Mutating a minibinder against a bacterial transcriptional regulator

The target is a bacterial transcriptional regulator, possibly a single domain of it: MSLPADIAYRRDCLARHVLRHWRREEITEWLADPKHSEEYREDMRKRLNEQQKEIRRNERKPTAQQQV

The starting binder is: SLKKKLNKIANKIESEIIKNIKIVFKLKEKLEKVEKKEGKGSKKAKKIKAKIKIYESHPSILTMIADIIDRIILALS

The two are predicted to dock like this:
Amino acid sequence: MSLPADIAYRRDCLARHVLRHWRREEITEWLADPKHSEEYREDMRKRLNEQQKEIRRNERKPTAQQQV
Amino acid sequence: SLKKKLNKIANKIESEIIKNIKIVFKLKEKLEKVEKKEGKGSKKAKKIKAKIKIYESHPSILTMIADIIDRIILALS
């Protein structure tokens, strides 16, 4: 079942911000927090991986798209 | 509608989470500078560490609340 666009947007936005501002150790600790549901943890892990792949892809081809 | 109101609340909580993420980042930068100048055991460094601990707890708590709201939104969908 796919998430509504508004929920997906909020989760993607959060993933970008934690990757931008936190170290990997801090992100791992945050994901492991038992306050998060298993569904949330798995979904956020996927989004963090996708955002990280995008950053690496943009580093290989450093063009204007990287600044938005 | 109830769904729209819940979405607005979830957006507000998201904004607070991001604000807290940025605050922790800025405090850690400030702590690094204070520790270099005054030492790790200084009164000022200890105060900054205490603030970081408080603000570090907010994103997980706020995320839990937002997730509850999102689950209600899904049920209404």

All structures and binding outcomes here are computed predictions, untested by experiment.

1. Problem: In the starting binder, our first template, A10 rests against target R10 and P59 against target W22. Which way does binding move with A10→N/P59→M? Solution: Sharply downward, by prediction. No reliable pose emerges, and neither mutation can be blamed alone.

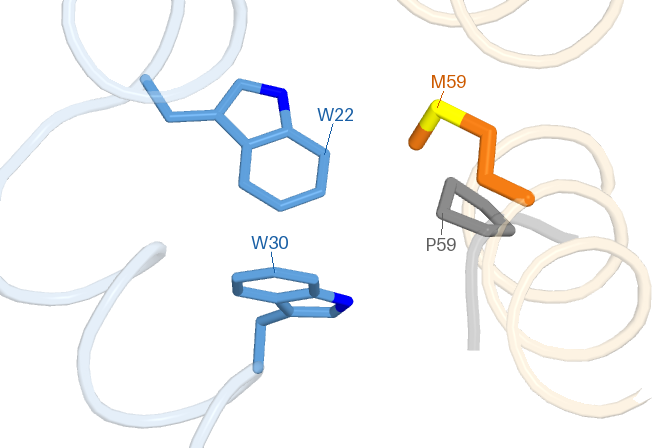
P59→M, overlaid on the template's pose near target W22 and W30, with the old side chain gray, the new orange and target residues blue. Only one of the repeated predictions is pictured each time, with dashes for its possible hydrogen bonds; a bond that most other predictions lack is treated as absent in the text.

2. Problem: Binder E14 lies against target R10, and R71 hydrogen-bonds to target S37. Is binding preserved, improved or reduced following E14→D/R71→H? Solution: Predicted binding is greatly reduced. The binder's placement becomes uncertain; perhaps the shorter side chains cannot reach their partners.

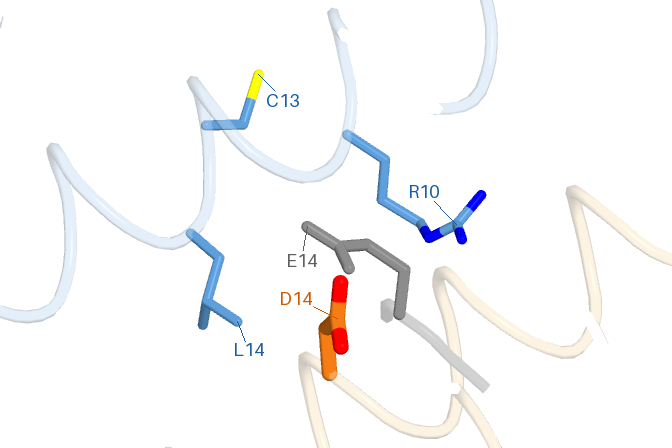
E14→D beside target R10, C13 and L14.

3. Problem: Binder E14 and P59 touch target R10 and W22, respectively. Does E14→H/P59→I reduce binding? Solution: No, it greatly increases predicted binding, and this becomes the template. H14 spans target R10, C13 and L14, I59 still meets target W22, and binder E32 gains a salt bridge to target R23. The ring's broader coverage may help, though either mutation could be responsible.

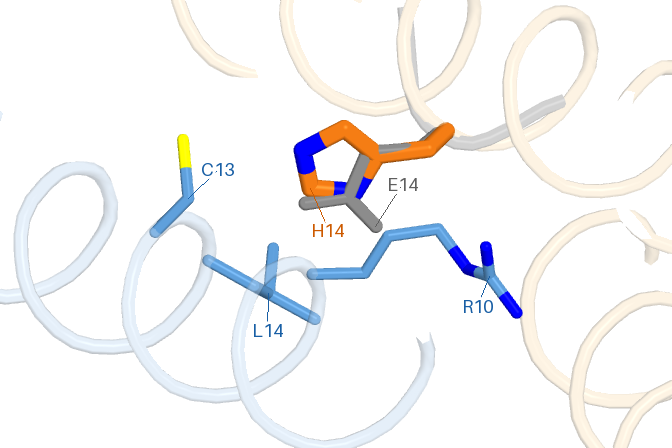
E14→H beside target R10, C13 and L14.

4. Problem: Binder N7 touches target D6 and hydrogen-bonds to target R10, while R71 bonds to target S37. What happens to affinity with N7→S/R71→I? Solution: Predicted affinity falls steeply. S7 hydrogen-bonds only to target D6, and I71 finds no lasting partner, suggesting that the original polar contacts matter.

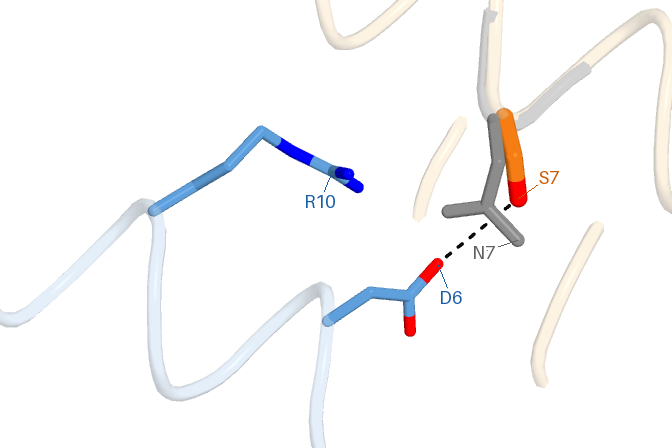
N7→S beside target D6 and R10.

5. Problem: On the binder's first helix, N11 hydrogen-bonds to target R10, V24 grazes target W22, and F25 meets target H21. Is binding better after N11→G/V24→T/F25→V? Solution: Not better; it is predicted to be about the same, so the template stays. G11 loses the hydrogen bond, while T24 and V25 keep their predecessors' contacts. That bond and the aromatic ring appear dispensable.

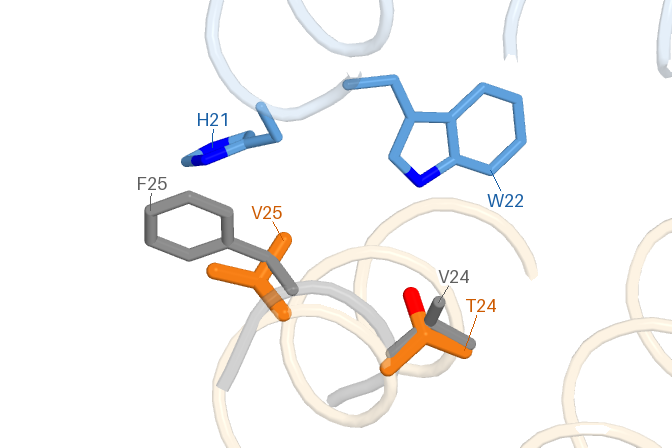
V24→T/F25→V beside target H21 and W22.

6. Problem: Binder I17 grazes target L14, K28 forms a salt bridge with target E26, and D67 forms one with target R11 while also contacting S37 and Y40. Does I17→R/K28→S/D67→F raise, lower or preserve binding? Solution: It lowers predicted binding severely. No dependable pose remains, plausibly because two salt bridges disappear and a charge arrives beside a hydrophobic residue.

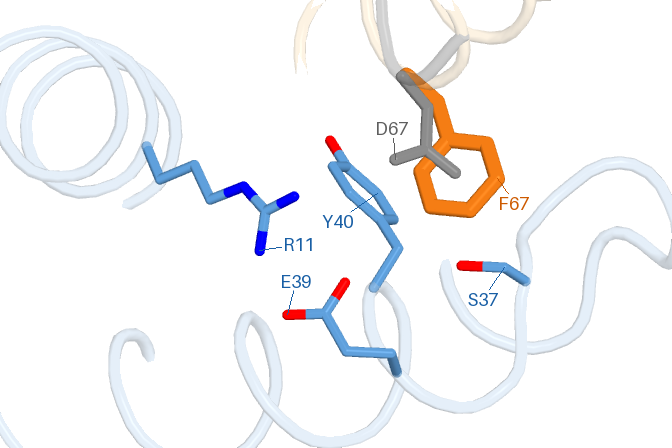
D67→F, overlaid on the template's pose near target R11, S37, E39 and Y40.

7. Problem: Binder H14 covers target R10, C13 and L14, V24 grazes target W22, and E32 pairs with target R23. Which way does binding move with H14→F/V24→I/E32→Q? Solution: Far downward, by prediction. F14 and I24 keep the same neighbors, but Q32 loses the salt bridge. That bridge also vanishes in trial 5 without evident cost, so losing histidine's polarity may matter more.

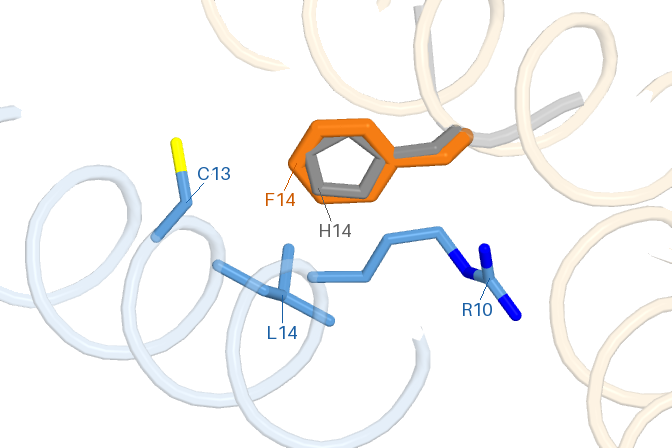
H14→F beside target R10, C13 and L14.

8. Problem: Binder F25 meets target H21, and I59 meets target W22. Is binding preserved, improved or reduced following F25→L/I59→F? Solution: Predicted binding is roughly preserved, and the template stays. L25 still meets target H21, and F59 reaches target L14, V18, W22 and W30. Contacts lost by binder I18, K22 and E32 may offset that wider reach.

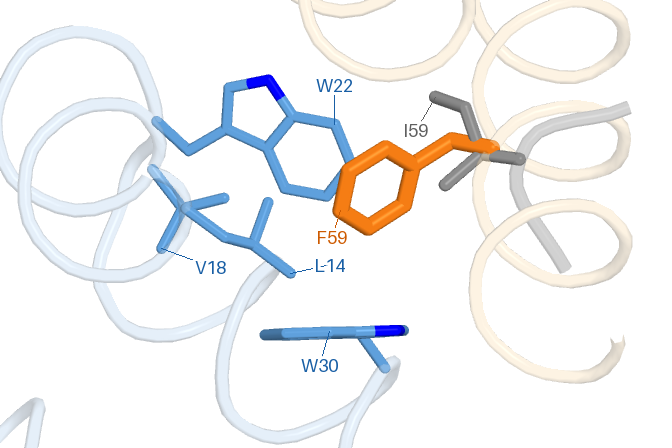
I59→F beside target L14, V18, W22 and W30.

9. Problem: Binder H14 covers target R10, C13 and L14, and T63 touches target H36 and Y40. Does H14→V/T63→Y reduce binding? Solution: Yes, it reduces predicted binding. Y63 adds a hydrogen bond to target H36, but V14 reaches only target R10, and binder I59 leaves target W22. The lost packing probably outweighs the new bond.

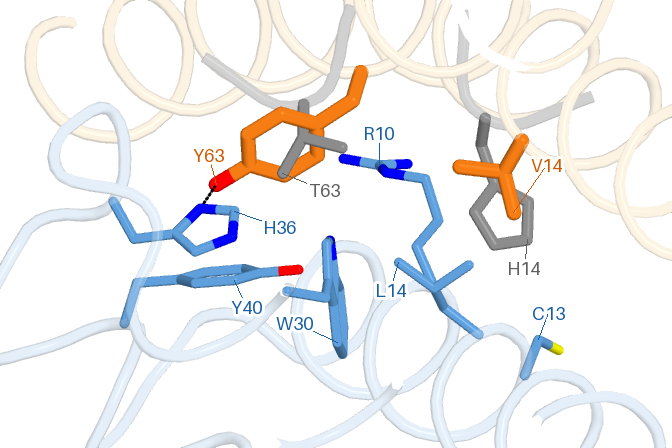
H14→V/T63→Y beside target R10, C13, L14, H36 and Y40.

10. Problem: Binder I21 nestles among target V18, H21 and W22. What happens to affinity with I21→F? Solution: Computed affinity falls sharply. F21 trades target H21 for L14, and binder I59 loses target W22. The ring may be too bulky for this spot, disturbing the packing of the neighboring helix.

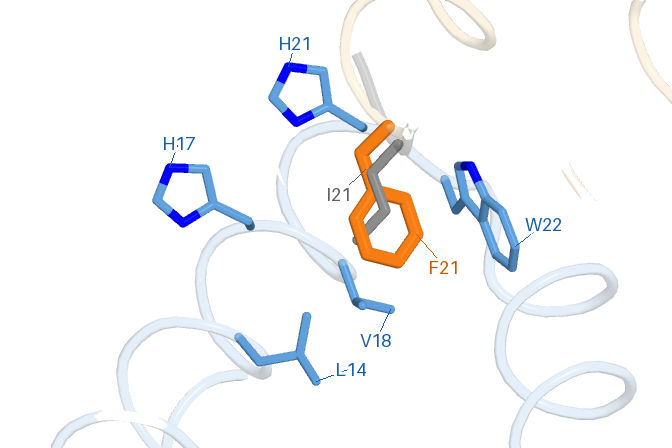
I21→F beside target L14, V18, H21 and W22.

11. Problem: Binder H14 lies across target R10, C13 and L14. Is binding better after H14→W? Solution: No, it is predicted to be much worse. No convincing pose forms, which suggests that a site suited to histidine's small polar ring cannot accommodate the larger indole.

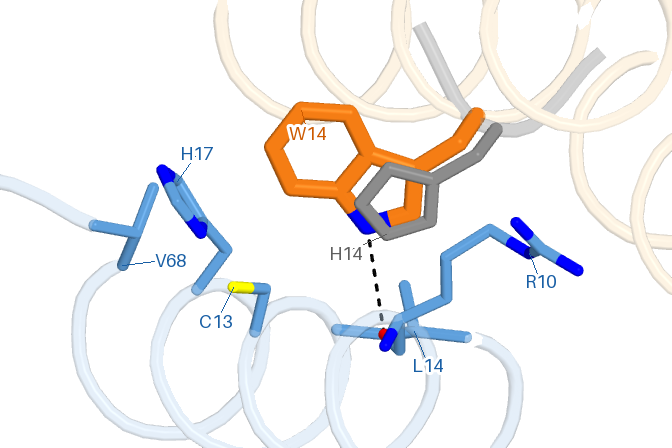
H14→W beside target R10, C13, L14 and H17.

12. Problem: Binder I21 touches target V18, H21 and W22, and L74 touches target L3, P4 and I7. Does I21→V/L74→Y raise, lower or preserve binding? Solution: It lowers modelled binding. V21 gains a backbone hydrogen bond with target W22 but leaves target H21, while Y74 meets only target M1 and P4. Poorer packing at either site could explain the decline.

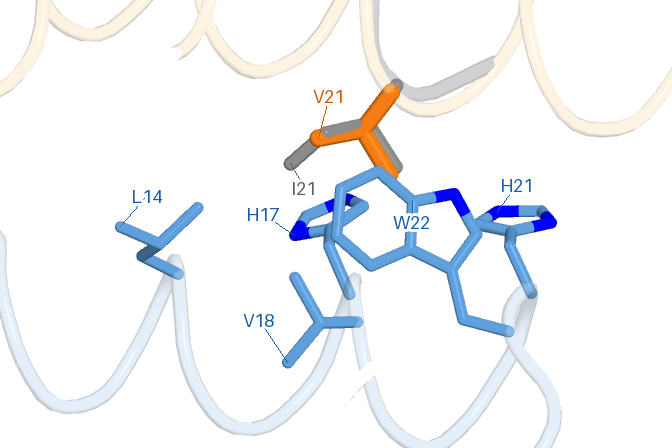
I21→V beside target V18, H21 and W22.

13. Problem: Binder K3, near the start of the first helix, has no lasting target contact. Which way does binding move with K3→A? Solution: Strongly upward, by prediction, and this becomes the template. A3 only grazes target L3, but binder N7 and I73 now meet that leucine in place of L74. Removing a long, charged side chain may let the target's hydrophobic N-terminal end settle against the binder.

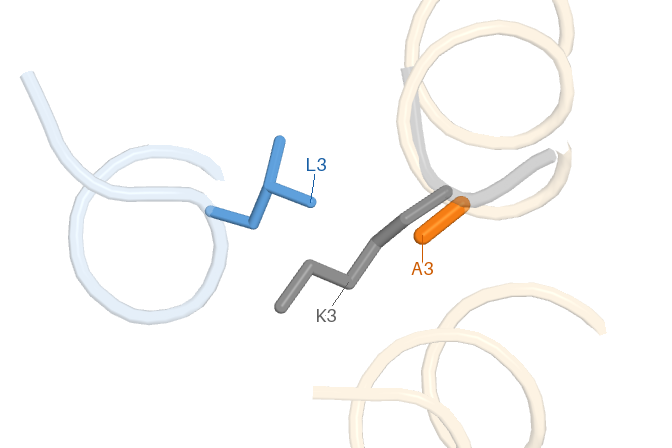
K3→A beside target L3.

14. Problem: Binder E56, on the second helix, has no steady target partner in this template. Is binding preserved, improved or reduced following E56→K? Solution: Predicted binding is about preserved, and the template keeps E56. K56 forms a salt bridge with target E29, whose benefit may be cancelled by the cost of shedding water and ordering a flexible side chain.

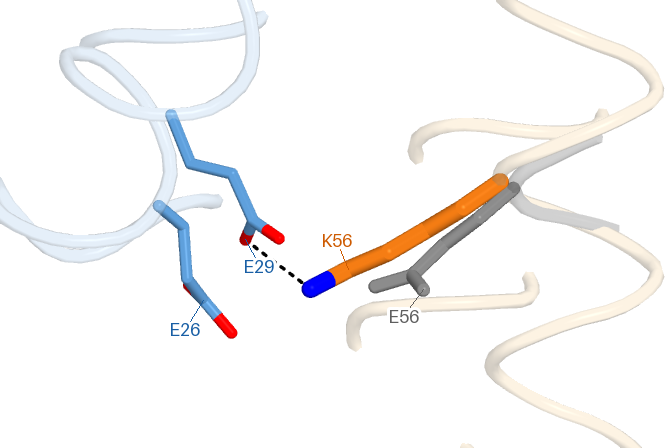
E56→K beside target E26 and E29.

15. Problem: Binder D70 lies against target I7 and forms a salt bridge with target R10. Does D70→L reduce binding? Solution: Yes, predicted binding drops drastically. The complex has no trustworthy pose. Leucine has a similar shape but no charge, so the pairing with arginine is probably important.

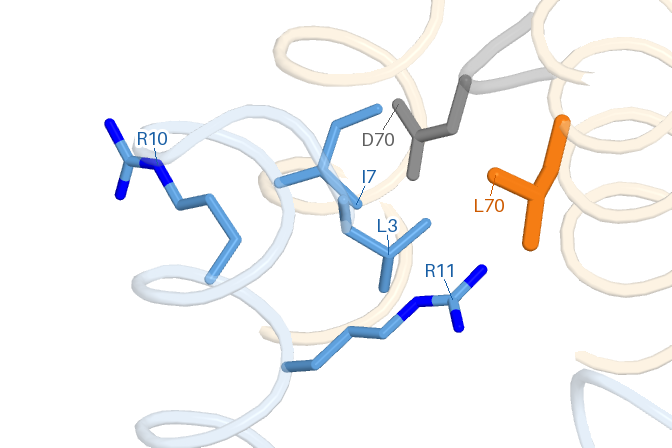
D70→L beside target L3, I7, R10 and R11.

16. Problem: Binder K26 makes no lasting target contact, and M64 rests on K35 in a target loop. What happens to affinity with K26→G/M64→L? Solution: Predicted affinity falls steeply. L64 still meets target K35, but binder I21 loses target V18 and its backbone bond with W22. Glycine may loosen the first helix, although the mutations are not tested separately.

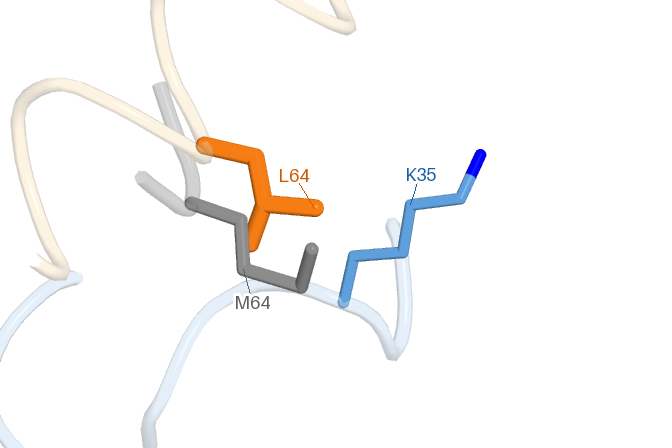
M64→L beside target K35.

17. Problem: Binder I21 contacts target V18 and W22, I59 also meets that tryptophan, and I61 grazes target K35. Is binding better after I21→L/I59→W/I61→R? Solution: No, it is computed to be far worse. W59 adds target W30, but L21 shifts from target W22 toward H17 and H21, and R61 finds no partner. Crowding around target W22 is one possible cause.

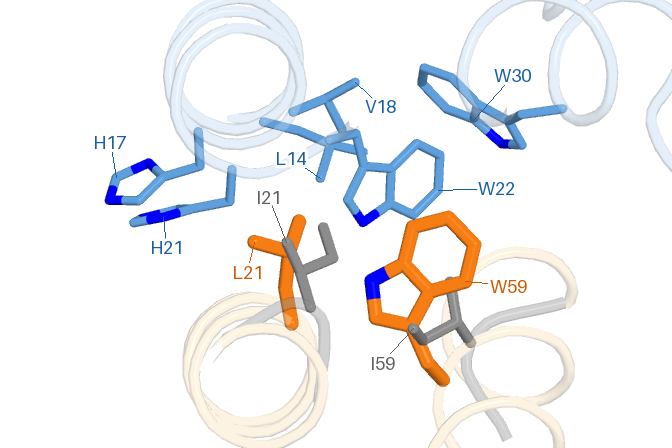
I21→L/I59→W beside target H17, V18, H21, W22 and W30.

18. Problem: Binder T63 touches target H36 and Y40, M64 meets target K35, and R71 hydrogen-bonds to target S37. Does T63→I/M64→L/R71→K raise, lower or preserve binding? Solution: It raises predicted binding, and this becomes the template. I63 fits against target L14, W30 and Y40, and L64 keeps target K35. K71 retains the hydrogen bond and pairs with target E39, despite approaching the target's positive R11. Both the hydrophobic packing and the salt bridge may contribute.

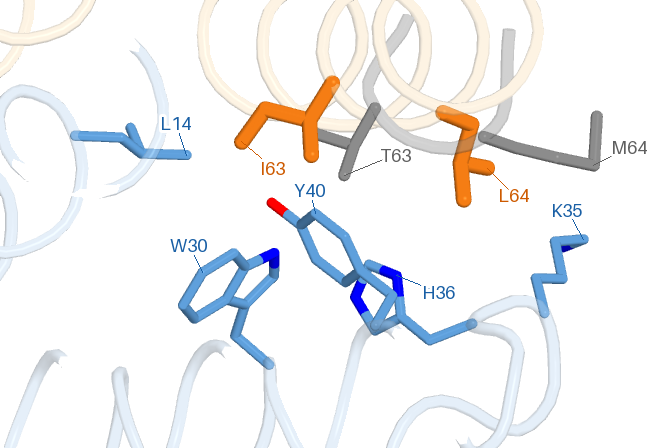
T63→I/M64→L beside target L14, W30, K35, H36 and Y40.

19. Problem: Binder F25 meets target H21, I63 contacts target L14, W30 and Y40, and K71 engages target S37 and E39. Which way does binding move with F25→L/I63→T/K71→R? Solution: Sharply downward, by prediction. L25 keeps its contact, but T63 only brushes its neighbors, and R71 touches target S37 with neither hydrogen bond nor salt bridge. Since trial 8 tolerates F25→L, the two reversions are the likelier cause.

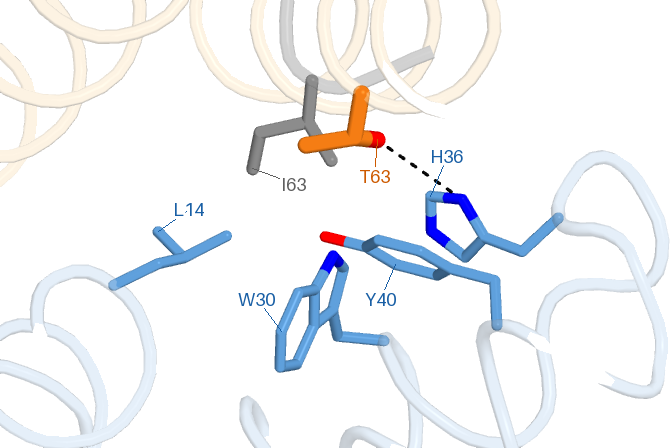
I63→T beside target L14, W30, H36 and Y40.

The best design comes from trial 18 and carries K3→A/E14→H/P59→I/T63→I/M64→L/R71→K. It has a confidently modelled interface and is predicted to bind far better than the start: SLAKKLNKIANKIHSEIIKNIKIVFKLKEKLEKVEKKEGKGSKKAKKIKAKIKIYESHISILILIADIIDKIILALS

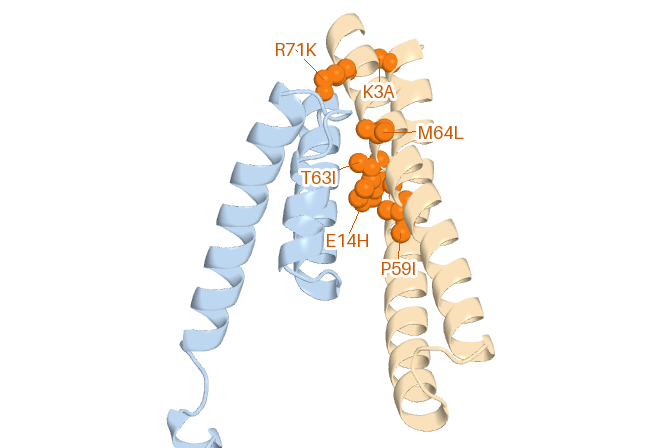
The final complex, with the target pale blue, the binder pale orange and the side chains that differ from the start as orange spheres.

What, then, does this target want from a binder? On the binder's first helix, the predictions favor a small alanine at 3 beside target L3, a hydrogen-bonding asparagine at 7 for target D6 and R10, histidine at 14 against target R10 and C13, and isoleucine at 21 against target H21 and W22. On the second, they favor aspartate at 70 opposite target R10. With less certainty, because the mutations come in groups, they also favor a hydrophobic residue at 59, isoleucine at 63 against target L14, W30 and Y40, aspartate at 67 for target R11, lysine at 71 for target S37 and E39, and leucine at 74 against target P4 and I7.

Binder positions 11, 25 and 56 appear more forgiving. The predictions argue against larger rings at 14, phenylalanine at 21 and removal of the acids facing the target's arginines, and they show that an added contact need not make a better design.